Antibody Fv designs against a Delftia XRE family transcriptional regulator

Target, an XRE family transcriptional regulator from Delftia: MNPFKLFFCELDRRGRAEFAERCGTTPGLLSKLVYGGGKVELGLADVMVALGGGRFSLDALPLTERARFQNEARSIGHGRCA

Starting Fv, with heavy and light chains each numbered sequentially: VH: EVKLEESGGGLVQPGGSMKLSCATSGFTFSDYYMDWVRQSPEKGLEWVAEIELKDQFYATYYAESVKGRFTISRDDSKRRVYLQMNTLRAEDTGIYYCTGEDDKDDAAIYWGQGTLVTVSA VL: DVVMTQTPLSLPVSLGNQASISCRSSQSLLRENGKTFLHWYLQKPGQSPKLLIYKVSNLYSGVPDRFSGSGSGTDFTLKISRVEAEDLGVYFCSQDSKGSPTFGSGTKLEIK

Structure prediction before any mutation:
């Protein structure tokens, strides 16, 4: 199972609302990312990963096309794999 | 005037099935989280199940004691919530209430008068 | 599940006197965002429960101001400043802060 979906499904209703609030989004948007084919911009995606407590990484999120390009661009020149 | 009216209760043998219905009026049903809560002399008030809103893809939650046996559902166009109960046990006996909660009060503010379910051999 | 313990189980009171009902949870009901989903209901004889107080201390619409709620963490109190005959019934606390929603066993308010 996708790690973000697992994280989301393990939260109760109160937990989903609180996570949405901390991220500056809504429970409906989070549900759309999990079930409804929604996509997330890079700014919100970074916040979600930071507040997710290590339970999921950016690659578990359904990024918009623009967010994917932005993420690839910022990864170029990093020495992590080279 | 707000109304919640449960129906479908009655006598059923252990292992049997029953479907409860709750008809609602007088409030914007699609904005309300809907639950089933049961009451018995032995266990008092016991939460059973909840179904969330359309924009949350009608997510459902169940008490551990009923998980896998009961299914909550809703029909927003008819303003109804349902509870399908399968593999009924004696401990499922009680008065079943449907309840409504909006996101502003964060508590069950509407309760029906209940329908009695008796599971007995 | 969070266990909700109410005391007393039965509370005889004279009309006009104060009543105080305690509700204690097996774990803190305080959530990270500072909210506490602790509610009080009254079930009058032959009726379904009705909401009195939500989130510890907020009176639900139409509830007389002689009712008040207080508490935090694991200890919560419902007070009725001047008991009236219409206040008879069973009072329940409930929590929806941790895990599945759970209810207290109830406190039966009786007139002496």
């Amino acid at each position: 199972m996708n790690p973000f979906k697992l994280f989301f499904c393990e939260l109760d209703r109160r937990g989903r609302a609180e996570f949405a609030e901390r991220c500056g989004t809504t429970p409906g948007l989070l549900s759309k990312l999990v079930y409804g084919g929604g996509k997330v911009e890079l700014g919100l995606a970074d916040v979600m990963v930071a507040l997710g407590g290590g339970r999921f990484s950016l690659d578990a999120l359904p990024l918009t096309e623009r967010a994917r390009f932005q993420n690839e661009a910022r990864s170029i020149g990093h020495g992590r794999c080279a | 005037e707000v109304k919640l009216e449960e129906s479908g209760g009655g006598l059923v043998q252990p292992g049997g099935s029953m479907k409860l219905s709750c008809a609602t009026s007088g409030f914007t049903f699609s904005d309300y989280y809907m639950d089933w809560v049961r009451q018995s002399p032995e266990k008092g008030l016991e939460w059973v199940a909840e179904i969330e809103l359309k924009d949350q893809f009608y997510a459902t939650y169940y008490a551990e004691s009923v998980k896998g046996r009961f299914t909550i559902s809703r029909d927003d166009s008819k303003r109804r919530v349902y509870l399908q109960m399968n593999t009924l046990r004696a401990e499922d006996t009680g008065i079943y209430y449907c309840t409504g909660e909006d996101d502003k009060d964060d508590a069950a503010i509407y309760w029906g008068q209940g329908t009695l379910v008796t599971v007995s051999a | 599940d969070v266990v909700m313990t109410q005391t007393p189980l039965s509370l005889p009171v004279s009309l006009g006197n104060q009543a105080s009902i305690s509700c204690r949870s097996s774990q803190s009901l305080l959530r990270e965002n500072g909210k506490t989903f602790l509610h009080w209901y009254l079930q009058k004889p032959g009726q379904s429960p009705k909401l009195l107080i939500y989130k510890v201390s907020n009176l639900y619409s139409g509830v007389p101001d002689r009712f008040s709620g207080s508490g935090s963490g694991t200890d919560f109190t419902l007070k009725i400043s001047r008991v009236e005959a219409e206040d008879l019934g069973v009072y329940f606390c409930s929590q929806d802060s941790k895990g599945s929603p759970t209810f207290g066993s109830g406190t039966k308010l009786e007139i002496k």

All structures and effects of substitutions below were inferred from computational predictions, and none was measured.

Design 1. Heavy Y33Q/E50Q/D55Q was predicted to lose affinity relative to the starting Fv. Heavy Y33 had packed against target R13, and heavy E50 had formed a salt bridge with it. Q33 only grazed that arginine, while Q50 kept packing and offered a neutral hydrogen bond. Position 55 was marginal either way. The target's R13 probably preferred a ring and a countercharge to two amides, and the starting Fv remained the incumbent.

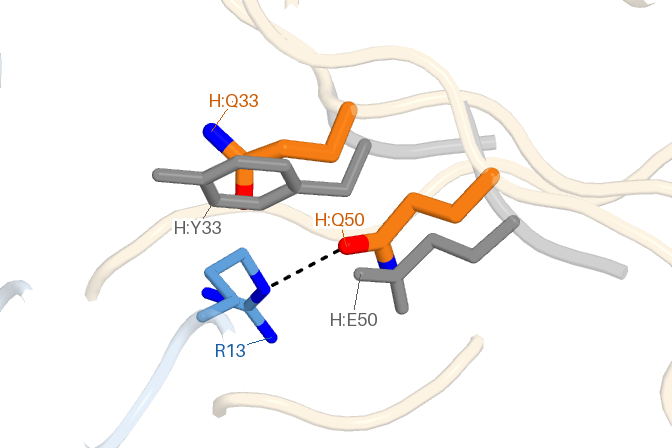
Heavy E50Q and Y33Q with target R13, showing old side chains in gray, new ones in orange and target residues in blue. The close-ups each come from a single predicted structure, whose polar contacts are dashed; only those that persist from model to model count as bonds in the text.

Design 2. Heavy Y33F/E101L likely diminished binding, according to the model. Heavy F33 still packed on target R13, but leucine could not replace the salt bridges from heavy E101 to target R13 and R14. Light R31 and N33 also lost contacts with target E18. New salt bridges, including heavy D106 to target R13, apparently did not compensate. The missing carboxylate was a plausible cause, though it was not tested alone.

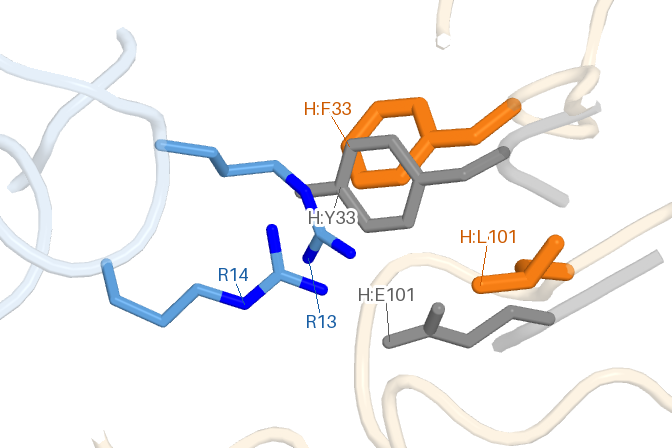
Heavy E101L and Y33F with target R13 and R14.

Design 3. Carrying heavy A59D and light S100P, the Fv was expected to attach more firmly, and it became the incumbent. Heavy A59 had hardly reached target R16. D59 formed a salt bridge with it, and both hydrogen-bonded to and packed against target Y35. Heavy E52 also gained a salt bridge to target R16, while light D96 lost its bridge to target R13. Light position 100 made no lasting contact before or after, although an indirect effect of proline on the loop could not be excluded.

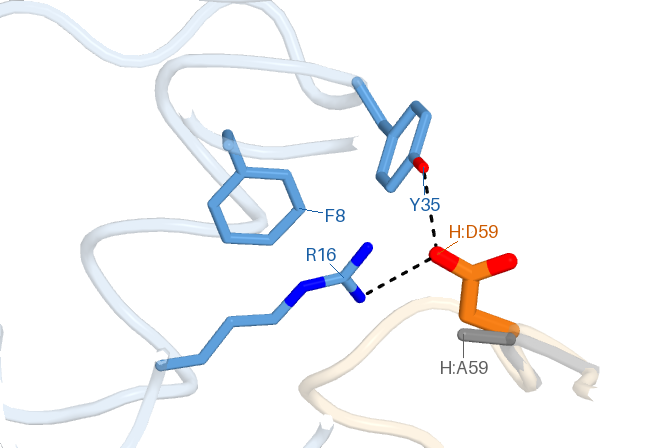
Heavy A59D with target F8, R16 and Y35.

Design 4. With heavy Y33Q and light F37T, the Fv was predicted to bind far less readily than the incumbent. The original rings had lain against target R13 and R14, respectively, and aromatic faces generally suit arginine's flat, charged end. Removing both may have left these arginines unsupported, but the complex could not be modelled reliably enough to tell.

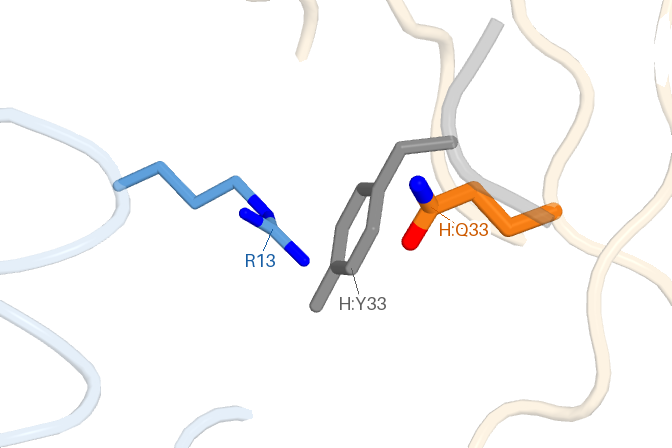
Heavy Y33Q with target R13.

Design 5. Heavy F57S/D59K with light R31Q left a much weaker predicted binder. Heavy F57 had covered target S31, K32, Y35 and G36, heavy D59 had paired with target R16, and light R31 had bridged target D12 and E18. The substitutions removed a ring, reversed one charge and neutralized another. No trustworthy binding arrangement emerged, so the new contacts were unknown.

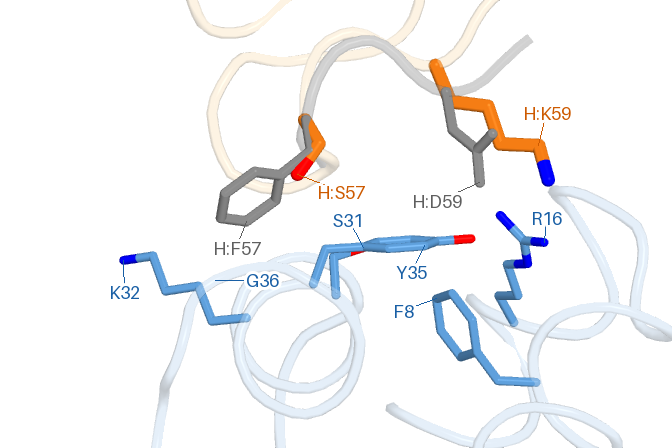
Heavy D59K and F57S with target F8, R16, S31, K32, Y35 and G36.

Design 6. For light R31A/N33D/D96E, the predicted outcome was a loss of affinity. Light A31 gave up the salt bridges to target D12 and E18, and light D33 placed a negative charge beside that same glutamate. Light E96 kept its charge but lost the bridge to target R14, suggesting that side-chain length mattered there. A new pairing of light K35 with target E21 was apparently insufficient.

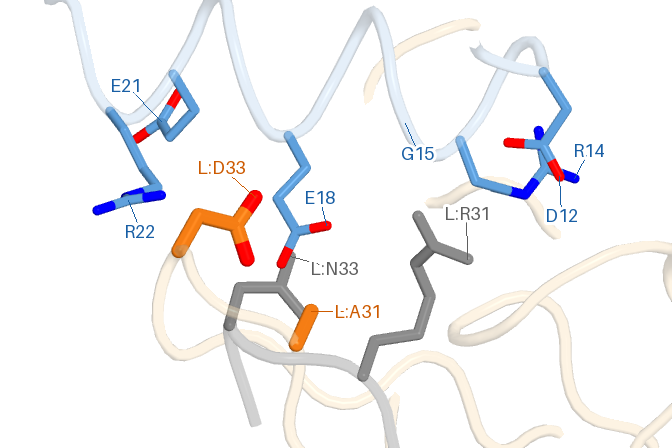
Light N33D and R31A with target D12, R14, G15, E18, E21 and R22.

Design 7. The model indicated that heavy Q56E/F57Y/I109V likely enhanced binding, and all three were carried forward. Heavy E56 packed on target P27 as glutamine had, and heavy Y57 covered the same target residues as phenylalanine: S31, K32, Y35 and G36. Heavy position 109 stayed out of steady contact. Heavy D106 gained packing on target R14, but the contacts did not clearly explain the improvement.

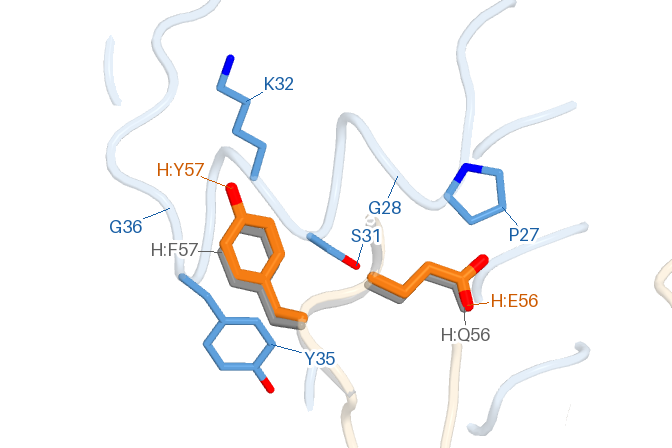
Heavy F57Y and Q56E with target P27, G28, S31, K32, Y35 and G36.

Design 8. With heavy E52L alone, the Fv was expected to hold the target more firmly, and it replaced the incumbent. Leucine kept the packing on target R13 but surrendered the salt bridge to target R16. Heavy Y61 lost packing on target R16 and gained a hydrogen bond to the backbone of target L11. With heavy E50 and D59 already serving the two arginines, another carboxylate may have been worth less than a nonpolar surface.

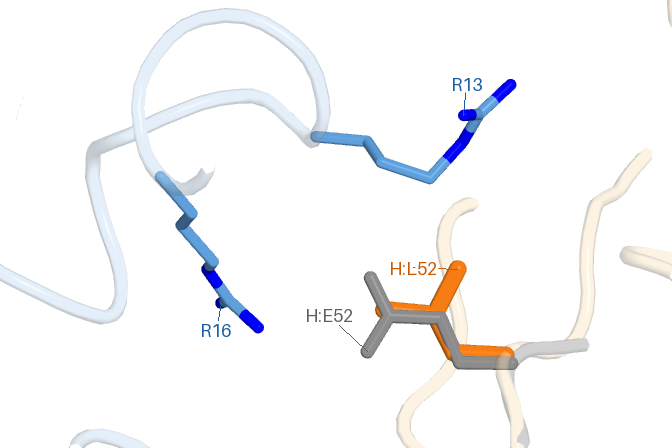
Heavy E52L with target R13 and R16.

Design 9. Given heavy D59F, the Fv bound less readily in the prediction. Phenylalanine packed against target R16 and Y35, but could make neither aspartate's salt bridge to the former nor its hydrogen bond to the latter. This single substitution suggested that polar pairing mattered more here than bulk.

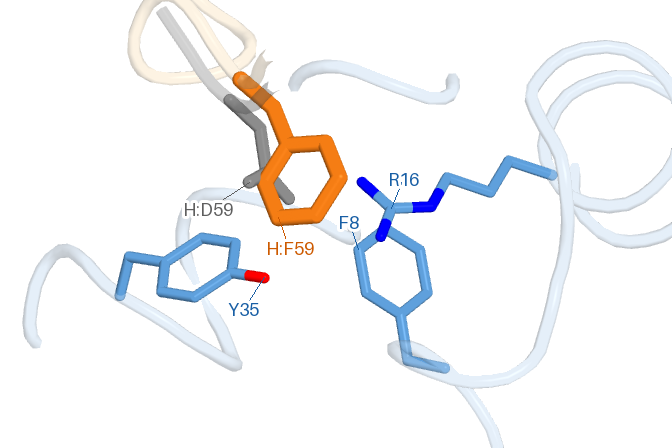
Heavy D59F with target F8, R16 and Y35.

Design 10. Heavy L52T with light N33G made a weaker binder, as modelled. The shorter heavy T52 scarcely met target R13. Light N33 had packed on and hydrogen-bonded to target E18, which glycine only brushed. Heavy Y61 also lost its bond to the backbone of target L11. Either shortened side chain could have contributed.

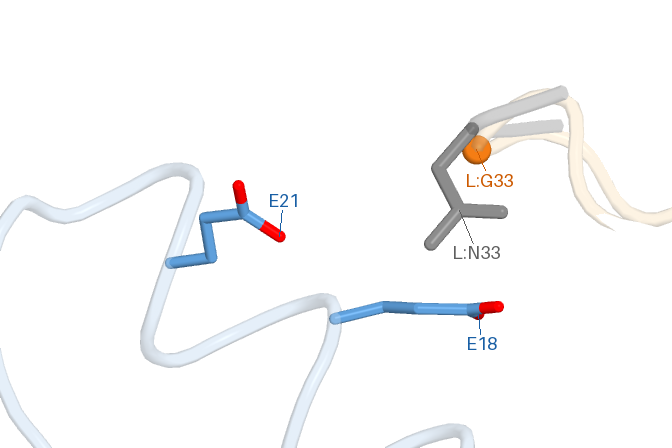
Light N33G with target E18 and E21.

Design 11. Heavy Y57W/D59I with light F37W gave a large predicted loss of affinity. Heavy W57 kept target Y35 and G36 but no longer packed on S31 and K32. Heavy I59 traded polar bonds for packing on target F8, R16 and Y35. Light W37 still lay against target R14. Heavy Y61 lost its backbone hydrogen bonds to target L11 and R13, so the bulkier residues may have disturbed the surrounding fit.

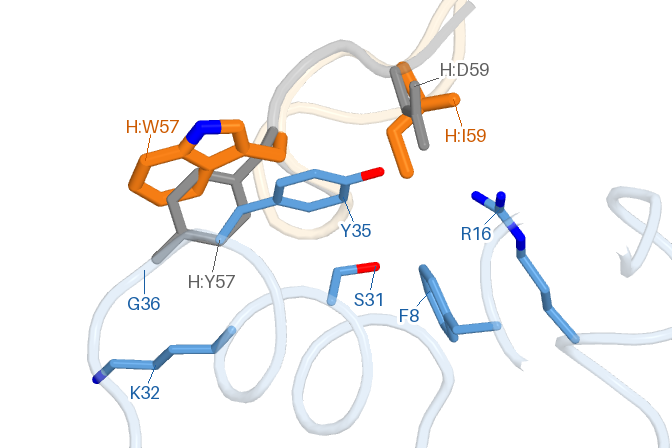
Heavy Y57W and D59I with target F8, R16, S31, K32, Y35 and G36.

Design 12. By the model's account, light R31D/N33Y/F37P likely weakened binding. Light D31 formed a salt bridge with target R14, but abandoned target D12 and set a like charge near target E18. Light Y33 packed on target E18 and R22 without asparagine's hydrogen bond, and light P37 still touched target R14. Heavy E101 and light D96 both lost their bridges to that arginine, so the new acid seemed to displace its partners.

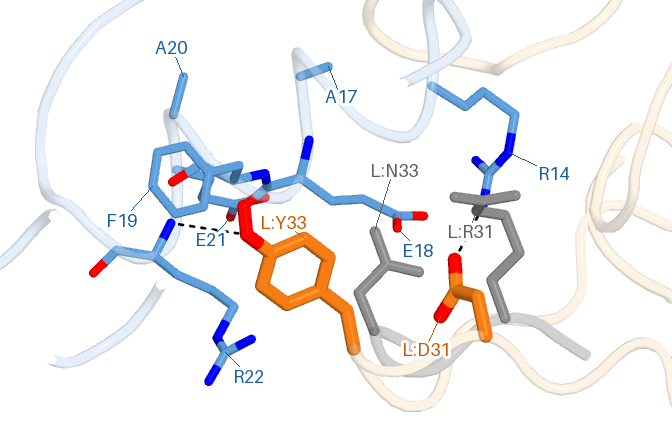
Light R31D and N33Y with target R14, A17, E18, F19, A20, E21 and R22.

Design 13. Carrying heavy Y57K/D59E, the Fv was expected to attach far less firmly. Heavy K57 only skimmed the patch that the ring had covered, which included the like-charged target K32. Heavy E59 kept the salt bridge to target R16 but lost the hydrogen bond and packing with target Y35. Heavy Y61 again lost both backbone bonds. Keeping the charge at position 59 was not enough in this combination.

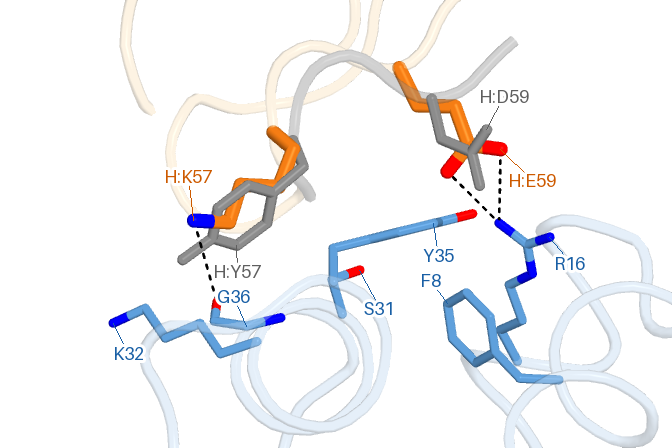
Heavy Y57K and D59E with target F8, R16, S31, K32, Y35 and G36.

Design 14. With heavy Y33D/E56I, the Fv was computed to bind much less readily. Heavy Y33 had packed on target R13, and heavy E56 on target P27. An acid beside arginine and a hydrophobe beside proline were chemically reasonable, yet the predicted complex was too uncertain to interpret. As in designs 1 and 4, the loss accompanied removal of the ring at heavy position 33.

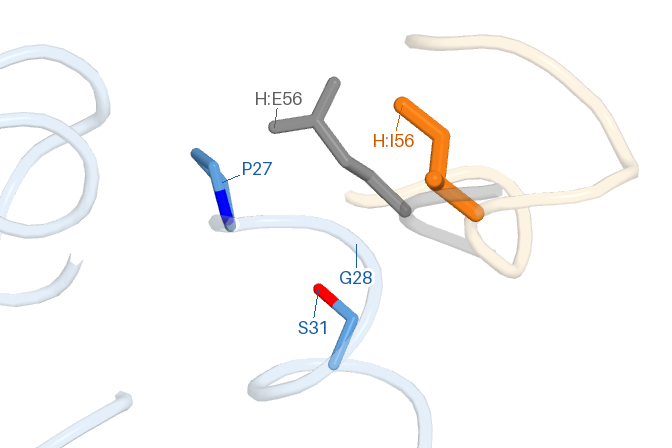
Heavy E56I with target P27, G28 and S31.

Design 15. Heavy E50F/D105K with light D96A left a far weaker predicted binder. Heavy F50 packed on target R13 without a salt bridge, and light A96 had only a backbone hydrogen bond in place of its bridge to target R14. Heavy position 105 made no lasting contact in either form. Although heavy D106 picked up target R13, removing an acidic partner from each arginine probably cost more.

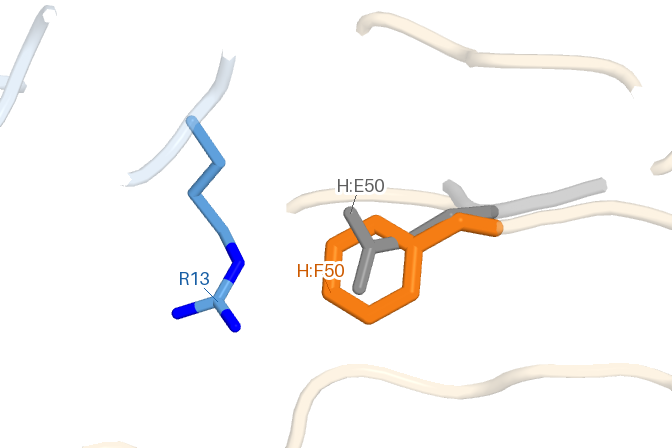
Heavy E50F with target R13.

The best overall was design 8, which combined heavy E52L/Q56E/F57Y/A59D/I109V with light S100P. It was predicted to bind far better than the starting Fv, with a confidently modelled interface.

Final Fv: VH: EVKLEESGGGLVQPGGSMKLSCATSGFTFSDYYMDWVRQSPEKGLEWVAEILLKDEYYDTYYAESVKGRFTISRDDSKRRVYLQMNTLRAEDTGIYYCTGEDDKDDAAVYWGQGTLVTVSA VL: DVVMTQTPLSLPVSLGNQASISCRSSQSLLRENGKTFLHWYLQKPGQSPKLLIYKVSNLYSGVPDRFSGSGSGTDFTLKISRVEAEDLGVYFCSQDSKGPPTFGSGTKLEIK

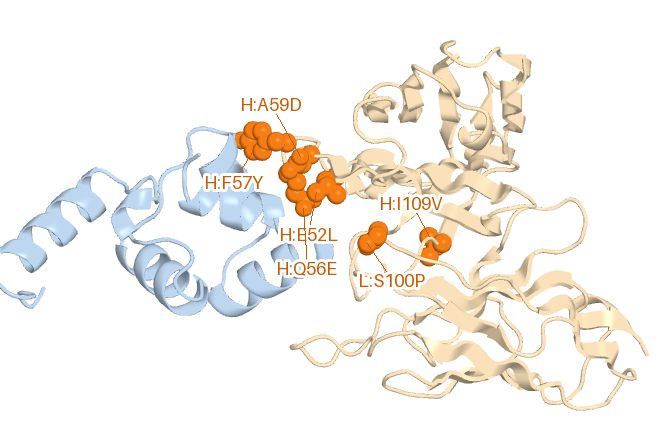
The whole final complex, with the target in pale blue, the binder in pale orange and side chains that differ from the start as orange spheres.

The predictions favored surrounding target R13 and R14 with both acids and packing surfaces. Heavy E50, heavy E101 and light D96 supplied the charges, while heavy Y33, heavy L52 and light F37 supplied the packing. Target R16 and Y35 were best served by aspartate at heavy 59, with heavy Y61 hydrogen-bonding to target R16 and the nearby backbone. The target patch of S31, K32, Y35 and G36 suited a single aromatic ring at heavy 57, and target P27 rested against heavy E56. Acidic target D12 and E18 called for arginine at light 31, with a neutral hydrogen-bond donor at light 33.

The predictions disfavored removing those rings, replacing the acids at heavy 50, 59 and 101 or light 96, and placing negative charge beside target E18. Not every salt bridge was worth keeping, since leucine outperformed glutamate at heavy 52. Only heavy E52L and D59F were tested singly, so the other preferences rested on combined substitutions and were less certain.